Side-chain substitutions in an antibody Fv designed against Cas2

The target was the CRISPR-associated endoribonuclease Cas2 from a Planctomycetaceae bacterium, possibly a single domain of the protein.

Target sequence: MSVWIAAYDIADDKRRSRVASVLLRLGQRIQDSVFVLHLEPEDLPALRLELGAELARDDLFDLYPVDQRGHRSQWRWQRPIDEYNPVIDLD

The starting Fv comprised heavy (HC) and light (LC) variable domains, numbered sequentially along each chain: VH: EVQLQQSGAELVKPGASVKLSCTASGFSSNEYFMHWVKQRPEQGLEWIGRIIFGYGVTKYDPKFQGKATITADTSSNAAYLQLSSLTSEDTAVYFCARIDPKFDYWGQGTLVTVSS VL: DIVLTQSPASLAVSLGQRATISCRASESYYDGSDDFLHWYQQKPGQPPKLLIYRADTLESGIPTRFSGSGSRTDFTLTINPVEADDVATYYCQQNDIFSSAFGGGTKLEIK

The predicted pose of the binder on its target:
């Protein structure tokens, strides 16, 4: 199980909402346009295809892997990390 | 004129294997989901699994693990469904489909009849 | 895995009346889960045909007498008014990047 940070900049309201719906199946929103995702590496092609069907040429979308050491070193202002995230707790 | 053309009907014996094909034409992309769906006579639709053309990555319904094997040949735009250890419960029409967002394309279906 | 339960299993409706078909998911979806719920019509000897996608969006070429509603775990397909051409079996489907599932189907007949 891999942890990923997804971030996007999408001007169109409908496309932005649909992208968010896709990401909500895979993880949690942590900022207005930033999600933490829980993916197996084999699921990346499927995610890219589903997002590609929604994204337009001028949209921005970034996906960054976070290894276990990186994830354990995270810091949040005044809010704890969700302690029931199975990927985090299993390490 | 997008089309999904499936292979012809199959009459097979219990215990045998069969390999069905689904050839895509008119699609503008070489990367897409291809699904397989089973429908027994007078019964509902059952999702078997899917493959991603271009990557070969598959997902299956747990009921079909070990029964079904989905493969693809991107050079011929064909997807395949192999069914093993056939029994009378495998007698059905099998559809291939591209049904992910913005798409509703189905093959005509292939009848597989398993008779002793 | 999500199980979709359709009700009723069969439905007889007079021409010109309203038909209502229900689909219930076995688990609560998160916000936005209606984006993955779709409705299909299937007539004998034919593949399924998409009617409604993303719970409430009418597919191109489908008459406006078909409509979809609902969210999270409870979804409804409405046909109003019912016409003779609507005799068919109707399926809900959940479809996302991980898996797909169909409801058990609802046969619509004219009484």
């Amino acid at each position: 199980m891999s942890v990923w940070i997804a971030a996007y900049d999408i001007a169109d309201d409908k496309r932005r909402s649909r992208v968010a719906s896709v990401l909500l199946r895979l993880g949690q929103r942590i900022q207005d346009s930033v999600f933490v995702l829980h993916l197996e590496p084999e699921d990346l092609p499927a995610l890219r295809l589903e997002l590609g069907a929604e994204l337009a040429r001028d949209d921005l979308f970034d996906l960054y892997p976070v290894d276990q050491r990186g994830h354990r070193s995270q810091w949040r202002w005044q809010r704890p990390i969700d302690e029931y995230n199975p990927v985090i707790d299993l390490d | 004129e997008v089309q999904l053309q499936q292979s012809g009907a199959e009459l097979v014996k219990p215990g045998a294997s069969v390999k069905l094909s689904c050839t895509a034409s008119g699609f503008s992309s070489n990367e897409y989901f291809m699904h397989w769906v089973k429908q027994r006579p007078e019964q509902g639709l059952e999702w078997i699994g899917r493959i991603i053309f271009g990557y070969g990555v598959t997902k299956y319904d747990p009921k079909f693990q070990g029964k079904a094997t989905i493969t693809a040949d991107t050079s011929s735009n064909a997807a395949y469904l192999q069914l093993s250890s056939l029994t009378s419960e495998d007698t059905a029409v099998y559809f291939c489909a591209r049904i992910d967002p913005k798409f509703d394309y189905w093959g005509q279906g292939t009848l597989v009849t398993v008779s002793s | 895995d999500i199980v979709l339960t359709q009700s009723p299993a069969s439905l007889a409706v007079s021409l010109g009346q309203r038909a209502t078909i229900s689909c219930r998911a076995s688990e609560s979806y998160y916000d936005g889960s209606d984006d993955f719920l779709h409705w299909y019509q299937q007539k004998p000897g034919q593949p399924p045909k998409l009617l409604i996608y993303r719970a409430d969006t009418l597919e191109s070429g489908i008459p406006t007498r078909f409509s979809g509603s609902g969210s999270r775990t409870d979804f409804t397909l409405t046909i109003n008014p019912v016409e003779a051409d609507d005799v068919a079996t109707y399926y809900c489907q959940q479809n996302d990047i991980f898996s797909s599932a169909f409801g058990g189907g609802t046969k619509l007949e004219i009484k």

The site was helical, spanning target residues Ser17 to Leu26 and Glu42 to Glu54. LC loops met both stretches, while HC loops lay along the second. Residues without an HC or LC prefix belong to the target. All structures were computed, so every effect on binding described here is a prediction rather than a measurement.

The first design changed LC phenylalanine 36 to tyrosine and LC isoleucine 97 to leucine. The former rested in CDR-L1 against Ser21 and Arg25, the latter in CDR-L3 among Leu26, Ala46, Leu47 and Glu50. The pair was predicted to be tolerated, and the starting Fv remained the baseline. LC Leu97 kept the same neighbors, as might be expected of an isomer, while LC Tyr36 traded packing for a hydrogen bond to Glu50.

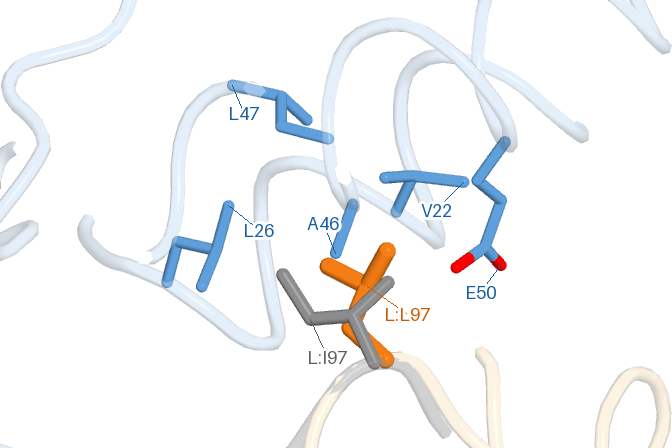
LC isoleucine 97 to leucine, with the old side chain in gray, the new in orange, and target residues including Leu26, Ala46, Leu47 and Glu50 in blue. The close-ups each come from a single predicted structure, whose polar contacts are dashed; some don't hold up in repeat predictions, and the text doesn't count them.

Next came LC tyrosine 30 to asparagine, at a CDR-L1 position touching Leu24 and Arg25. Predicted binding was essentially unchanged. The asparagine made no steady target contact, suggesting that the ring had contributed little.

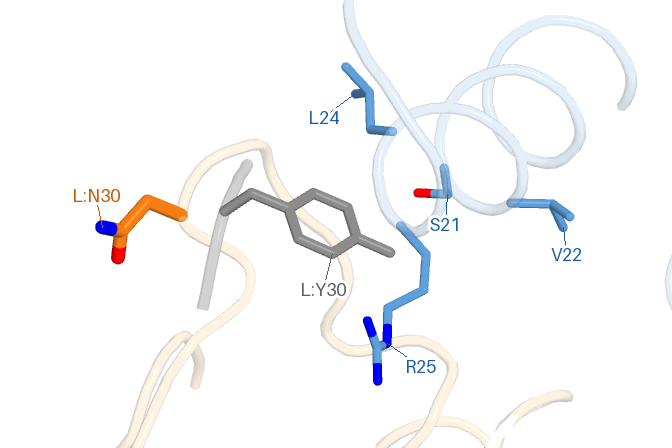
LC tyrosine 30 to asparagine, near Leu24 and Arg25.

LC tyrosine 30 to aspartate was then paired with HC valine 57 to isoleucine, where the CDR-H2 valine only grazed Glu42. This too was predicted to be neutral. HC Ile57 reached Glu42 and Pro45, and LC Asp30 touched Leu24 without pairing with Arg25. LC Ile97 lost Leu47, so gains and losses may have balanced.

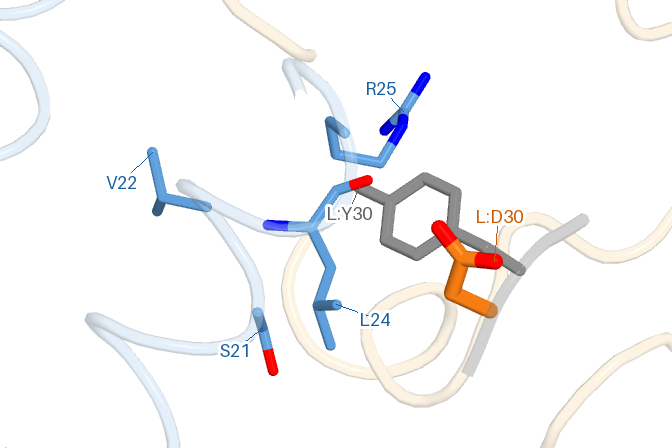
LC tyrosine 30 to aspartate, near Leu24 and Arg25.

Another design combined HC phenylalanine 33 to leucine with HC lysine 102 to isoleucine. The CDR-H1 ring lay against Ala46 and Leu49, and the CDR-H3 lysine hydrogen-bonded to the Ala53 backbone. The result was a far poorer predicted binder, with no reliably modeled complex. Reduced nonpolar coverage, loss of the hydrogen bond, or both could have been responsible.

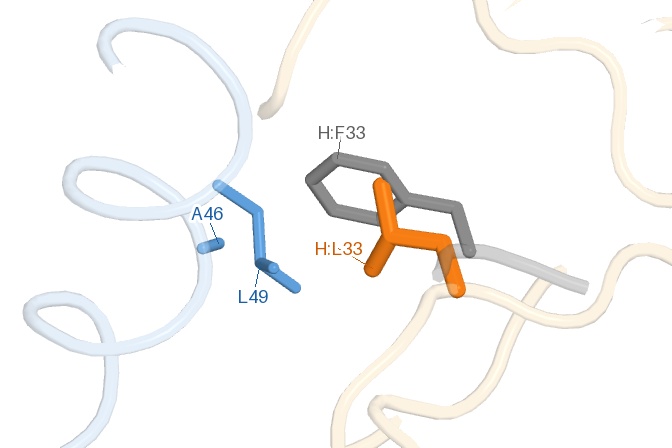
HC phenylalanine 33 to leucine, beside Ala46 and Leu49.

In CDR-L1, LC glycine 32 to alanine added a methyl group to a residue that brushed Ser21, while LC phenylalanine 36 to leucine replaced the ring against Ser21 and Arg25. The substitutions were predicted to be tolerated. LC Leu36 retained only Arg25 and LC Asp35 lost its packing with Ser21, but LC Ala32 now met that serine, perhaps compensating.

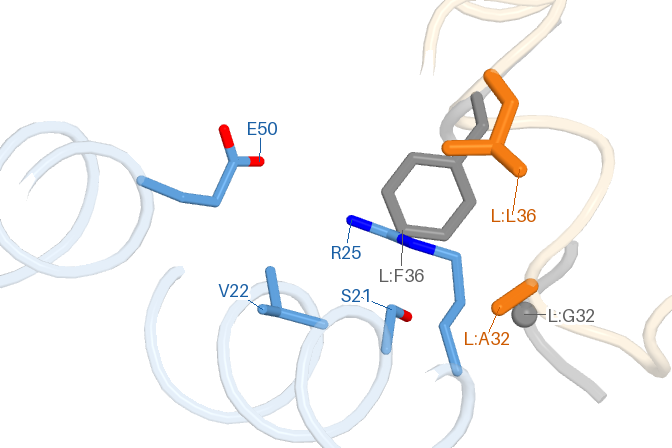
LC phenylalanine 36 to leucine and LC glycine 32 to alanine, near Ser21 and Arg25.

HC tyrosine 55 to histidine altered a CDR-H2 residue that leaned on Pro45 and hydrogen-bonded to Arg48. Little change in binding was predicted. The smaller ring kept the proline contact without the hydrogen bond, which had also vanished in the first two designs and was probably dispensable.

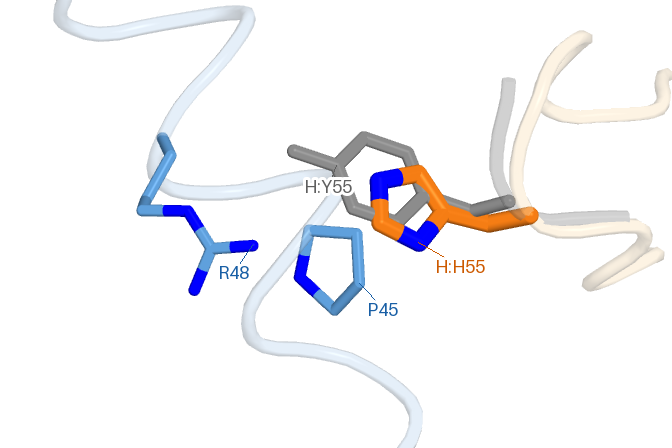
HC tyrosine 55 to histidine, beside Pro45 and Arg48.

The following design joined HC valine 57 to tyrosine, at the margin of Glu42, with LC aspartate 96 to phenylalanine, where the CDR-L3 aspartate formed a salt bridge with Arg25. It was a better predicted binder and became the baseline. HC Tyr57 covered Glu42 and Pro45, LC Phe96 lay against Arg25, and HC Pro101 gained contact with Ala53. Aromatic rings can pack favorably with both proline and arginine, which may have outweighed the lost salt bridge, although neither substitution could be credited alone.

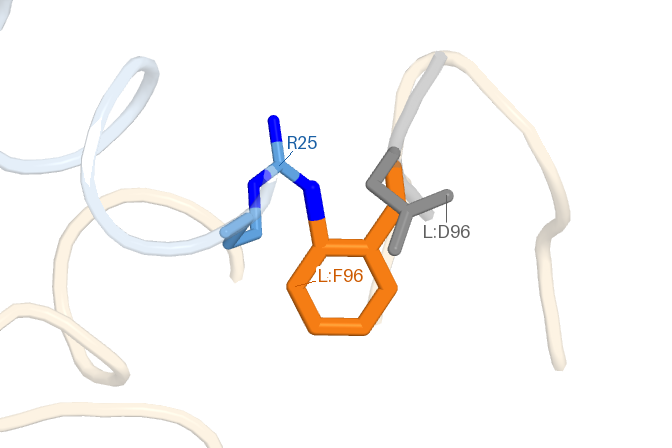
LC aspartate 96 to phenylalanine, beside Arg25.

On this baseline, HC tyrosine 57 to threonine replaced the ring over Glu42 and Pro45, and LC phenylalanine 36 to tyrosine added a hydroxyl beside Ser21, Val22 and Arg25. The combination was predicted to be severely damaging and gave no dependable binding geometry. LC Tyr36 had been tolerated earlier, which pointed toward the threonine, but the hydroxyl might equally have fitted badly near the new LC Phe96.

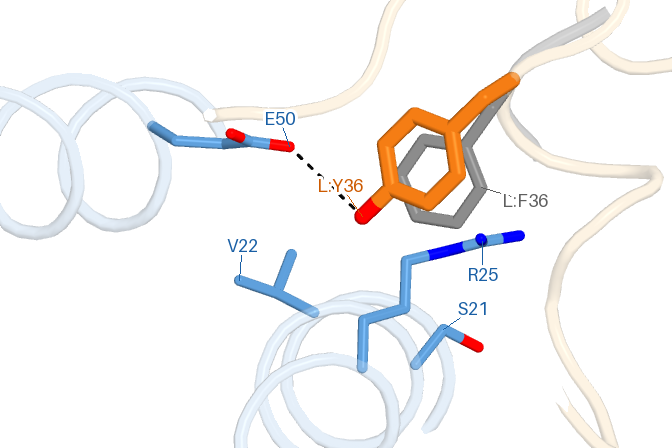
LC phenylalanine 36 to tyrosine, near Ser21, Val22, Arg25 and Glu50.

HC phenylalanine 33 to tyrosine, against Ala46 and Leu49, was next combined with HC lysine 102 to arginine, where the lysine now scarcely reached Ala53. Although conservative, the pair made a much poorer predicted binder that could not be placed with confidence. A hydroxyl may have suited the nonpolar patch badly, though the bulkier arginine could not be excluded.

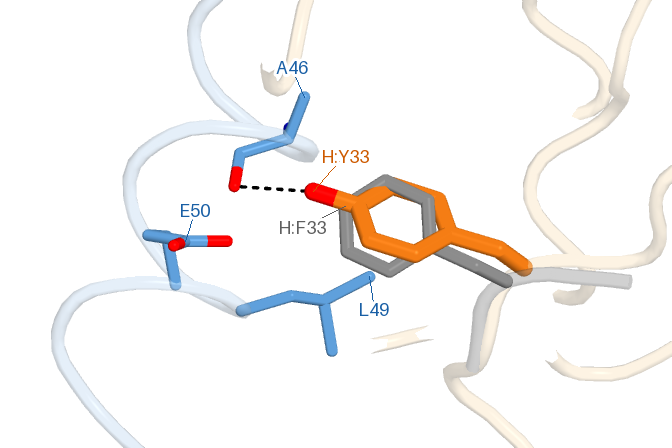
HC phenylalanine 33 to tyrosine, near Ala46, Leu49 and Glu50.

A further design changed LC tyrosine 30 to phenylalanine and LC phenylalanine 96 to leucine, at positions touching Leu24 and Arg25, respectively. The predicted damage was large, and no reliable complex emerged. Since LC position 30 had accepted more drastic changes, suspicion fell on the leucine, which offered arginine no flat aromatic face.

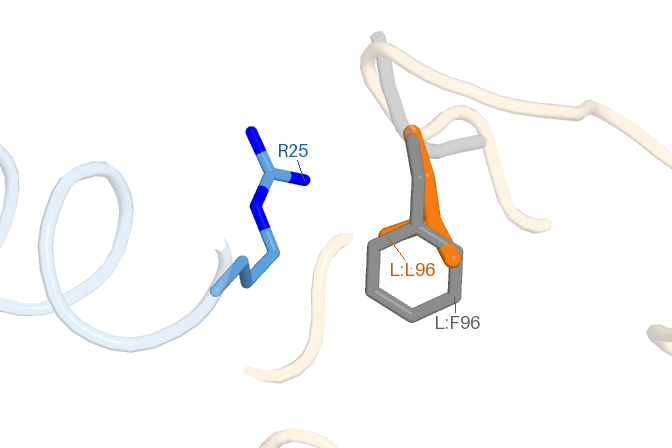
LC phenylalanine 96 to leucine, beside Arg25.

HC phenylalanine 33 to isoleucine, again at Ala46 and Leu49, accompanied LC phenylalanine 98 to tryptophan, at a CDR-L3 position against Leu26 and Asp43. Together they were predicted to be highly damaging, leaving the binding geometry unresolved. The indole may have been too large, but every design lacking HC Phe33 had now fared badly, albeit always with a second substitution.

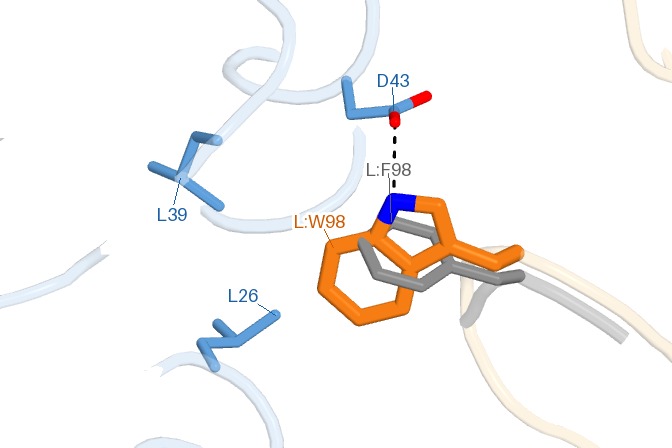
LC phenylalanine 98 to tryptophan, near Leu26, Leu39 and Asp43.

HC tyrosine 57 to phenylalanine and LC phenylalanine 96 to tyrosine then removed a hydroxyl from the ring over Glu42 and Pro45 and added one to the ring against Arg25. This was a poorer predicted binder. Both rings kept their partners, so their contacts did not explain the decline. LC Asp35 lost its hydrogen bond to Ser21, which may have mattered, although LC Asp31 gained a salt bridge with Arg29 and HC Lys102 settled against Ala53.

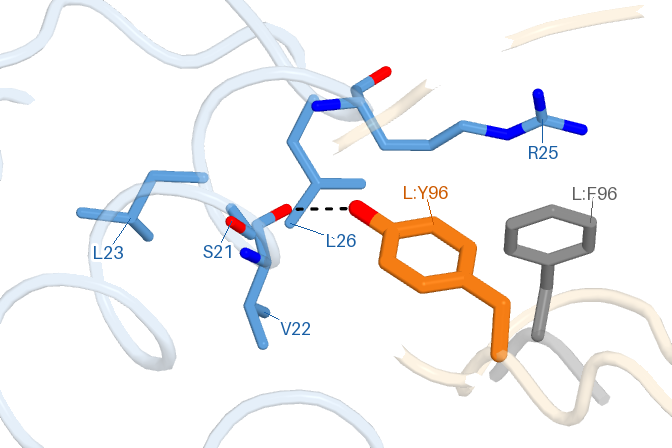
LC phenylalanine 96 to tyrosine, near Val22, Arg25 and Leu26.

LC tyrosine 30 to phenylalanine, beside Leu24, was also examined alone. It was predicted to be tolerated, and the baseline stood. The new ring had no persistent target contact. Its apparent harmlessness implicated LC Leu96, alone or in combination, in the earlier decline.

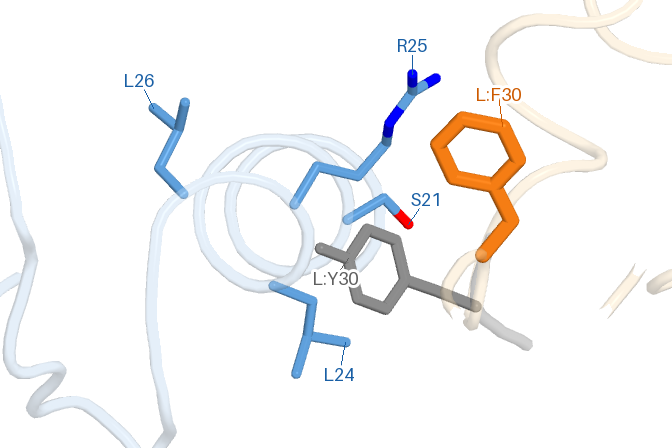
LC tyrosine 30 to phenylalanine, near Leu24 and Arg25.

LC tyrosine 30 to asparagine, at the Leu24 contact, was revisited with LC phenylalanine 98 to leucine, against Leu26 and Asp43. The pair was predicted to be advantageous, and both were carried into a new baseline. LC Asn30 made no steady contact, while LC Leu98 kept the ring's partners. LC Gln94 gained a hydrogen bond to Arg25, though LC Ile97 lost Leu26 and HC Pro101 lost Ala53. The smaller leucine may have let CDR-L3 settle differently, since the asparagine had been neutral before, but it was never tested alone.

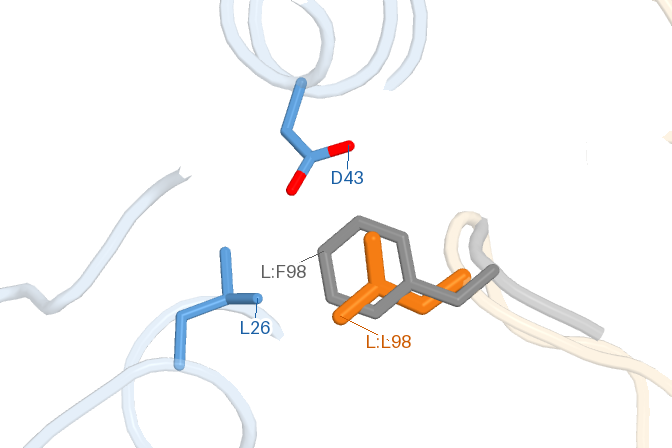
LC phenylalanine 98 to leucine, beside Leu26 and Asp43.

The next substitutions were LC phenylalanine 36 to threonine and LC phenylalanine 96 to methionine. Both rings touched Val22 and Arg25, with the first also reaching Ser21 and the second Leu26. The design was a poorer predicted binder and was not retained. Each replacement contacted only Arg25, and the LC Gln94 hydrogen bond disappeared, suggesting that the rings had jointly provided a better fit around the arginine.

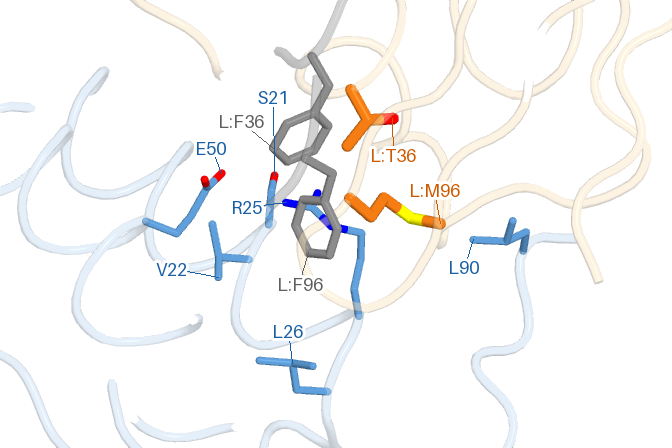
LC phenylalanine 36 to threonine and LC phenylalanine 96 to methionine, near Ser21, Val22, Arg25 and Leu26.

LC glutamine 94 to aspartate changed the CDR-L3 residue that hydrogen-bonded to Arg25. This single substitution was predicted to be advantageous and was adopted. The aspartate formed a salt bridge with Arg25, probably restoring the charge pairing once supplied by LC Asp96 while leaving the aromatic packing intact.

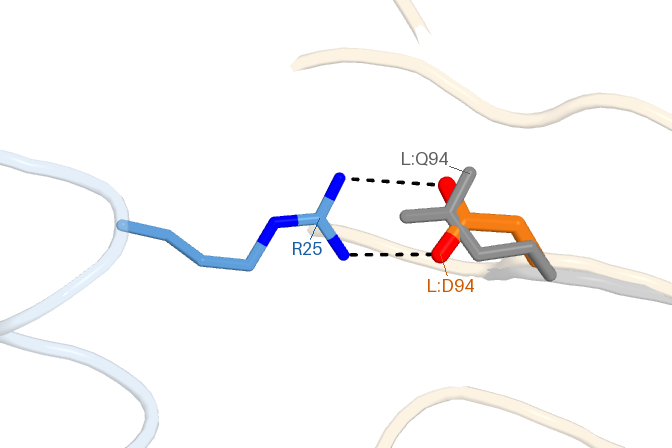
LC glutamine 94 to aspartate, beside Arg25.

That design was the best overall, a far better predicted binder than the starting Fv, with a confidently modeled interface. It carried HC Tyr57 and LC Asn30, Asp94, Phe96 and Leu98.

Final sequence: VH: EVQLQQSGAELVKPGASVKLSCTASGFSSNEYFMHWVKQRPEQGLEWIGRIIFGYGYTKYDPKFQGKATITADTSSNAAYLQLSSLTSEDTAVYFCARIDPKFDYWGQGTLVTVSS VL: DIVLTQSPASLAVSLGQRATISCRASESYNDGSDDFLHWYQQKPGQPPKLLIYRADTLESGIPTRFSGSGSRTDFTLTINPVEADDVATYYCQDNFILSSAFGGGTKLEIK

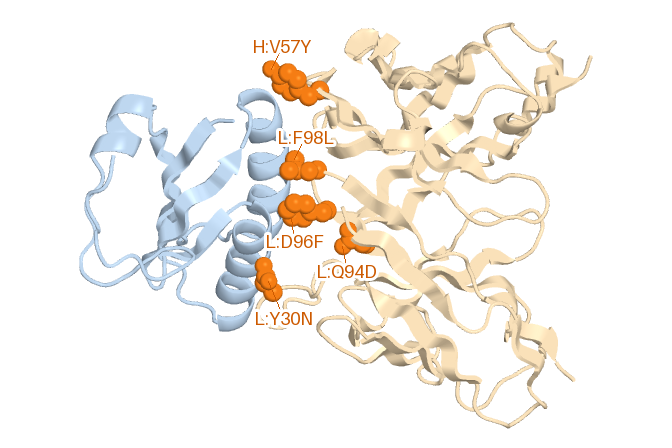
The final complex, with the target in pale blue, the binder in pale orange, and side chains that differ from the start as orange spheres.

The predictions favored a binder that surrounded Arg25 with both charge and aromatic surface: aspartate at LC 94 and phenylalanines at LC 36 and 96, which also covered Val22. On the other stretch they favored HC Phe33 against Ala46 and Leu49, and HC Tyr57 over Glu42 and Pro45. Medium-sized aliphatic residues suited LC 97, near Ala46 and Leu47, and LC 98, near Leu26. HC Ile52 against Pro45 and Ala46, the LC Asp35 hydrogen bond to Ser21, and salt bridges from HC Lys59 to Asp43 and LC Arg54 to Glu54 completed the interface but were never varied. LC position 30 was permissive, and HC position 55 accepted histidine.

The predictions argued against replacing HC Phe33 or, once installed, HC Tyr57 and LC Phe96, even with similar rings. Changes at HC Lys102 and tryptophan at LC 98 were also suspect. Because these cautions all arose from paired substitutions, they were less secure than the predicted benefit of an acidic partner for Arg25 at LC 94.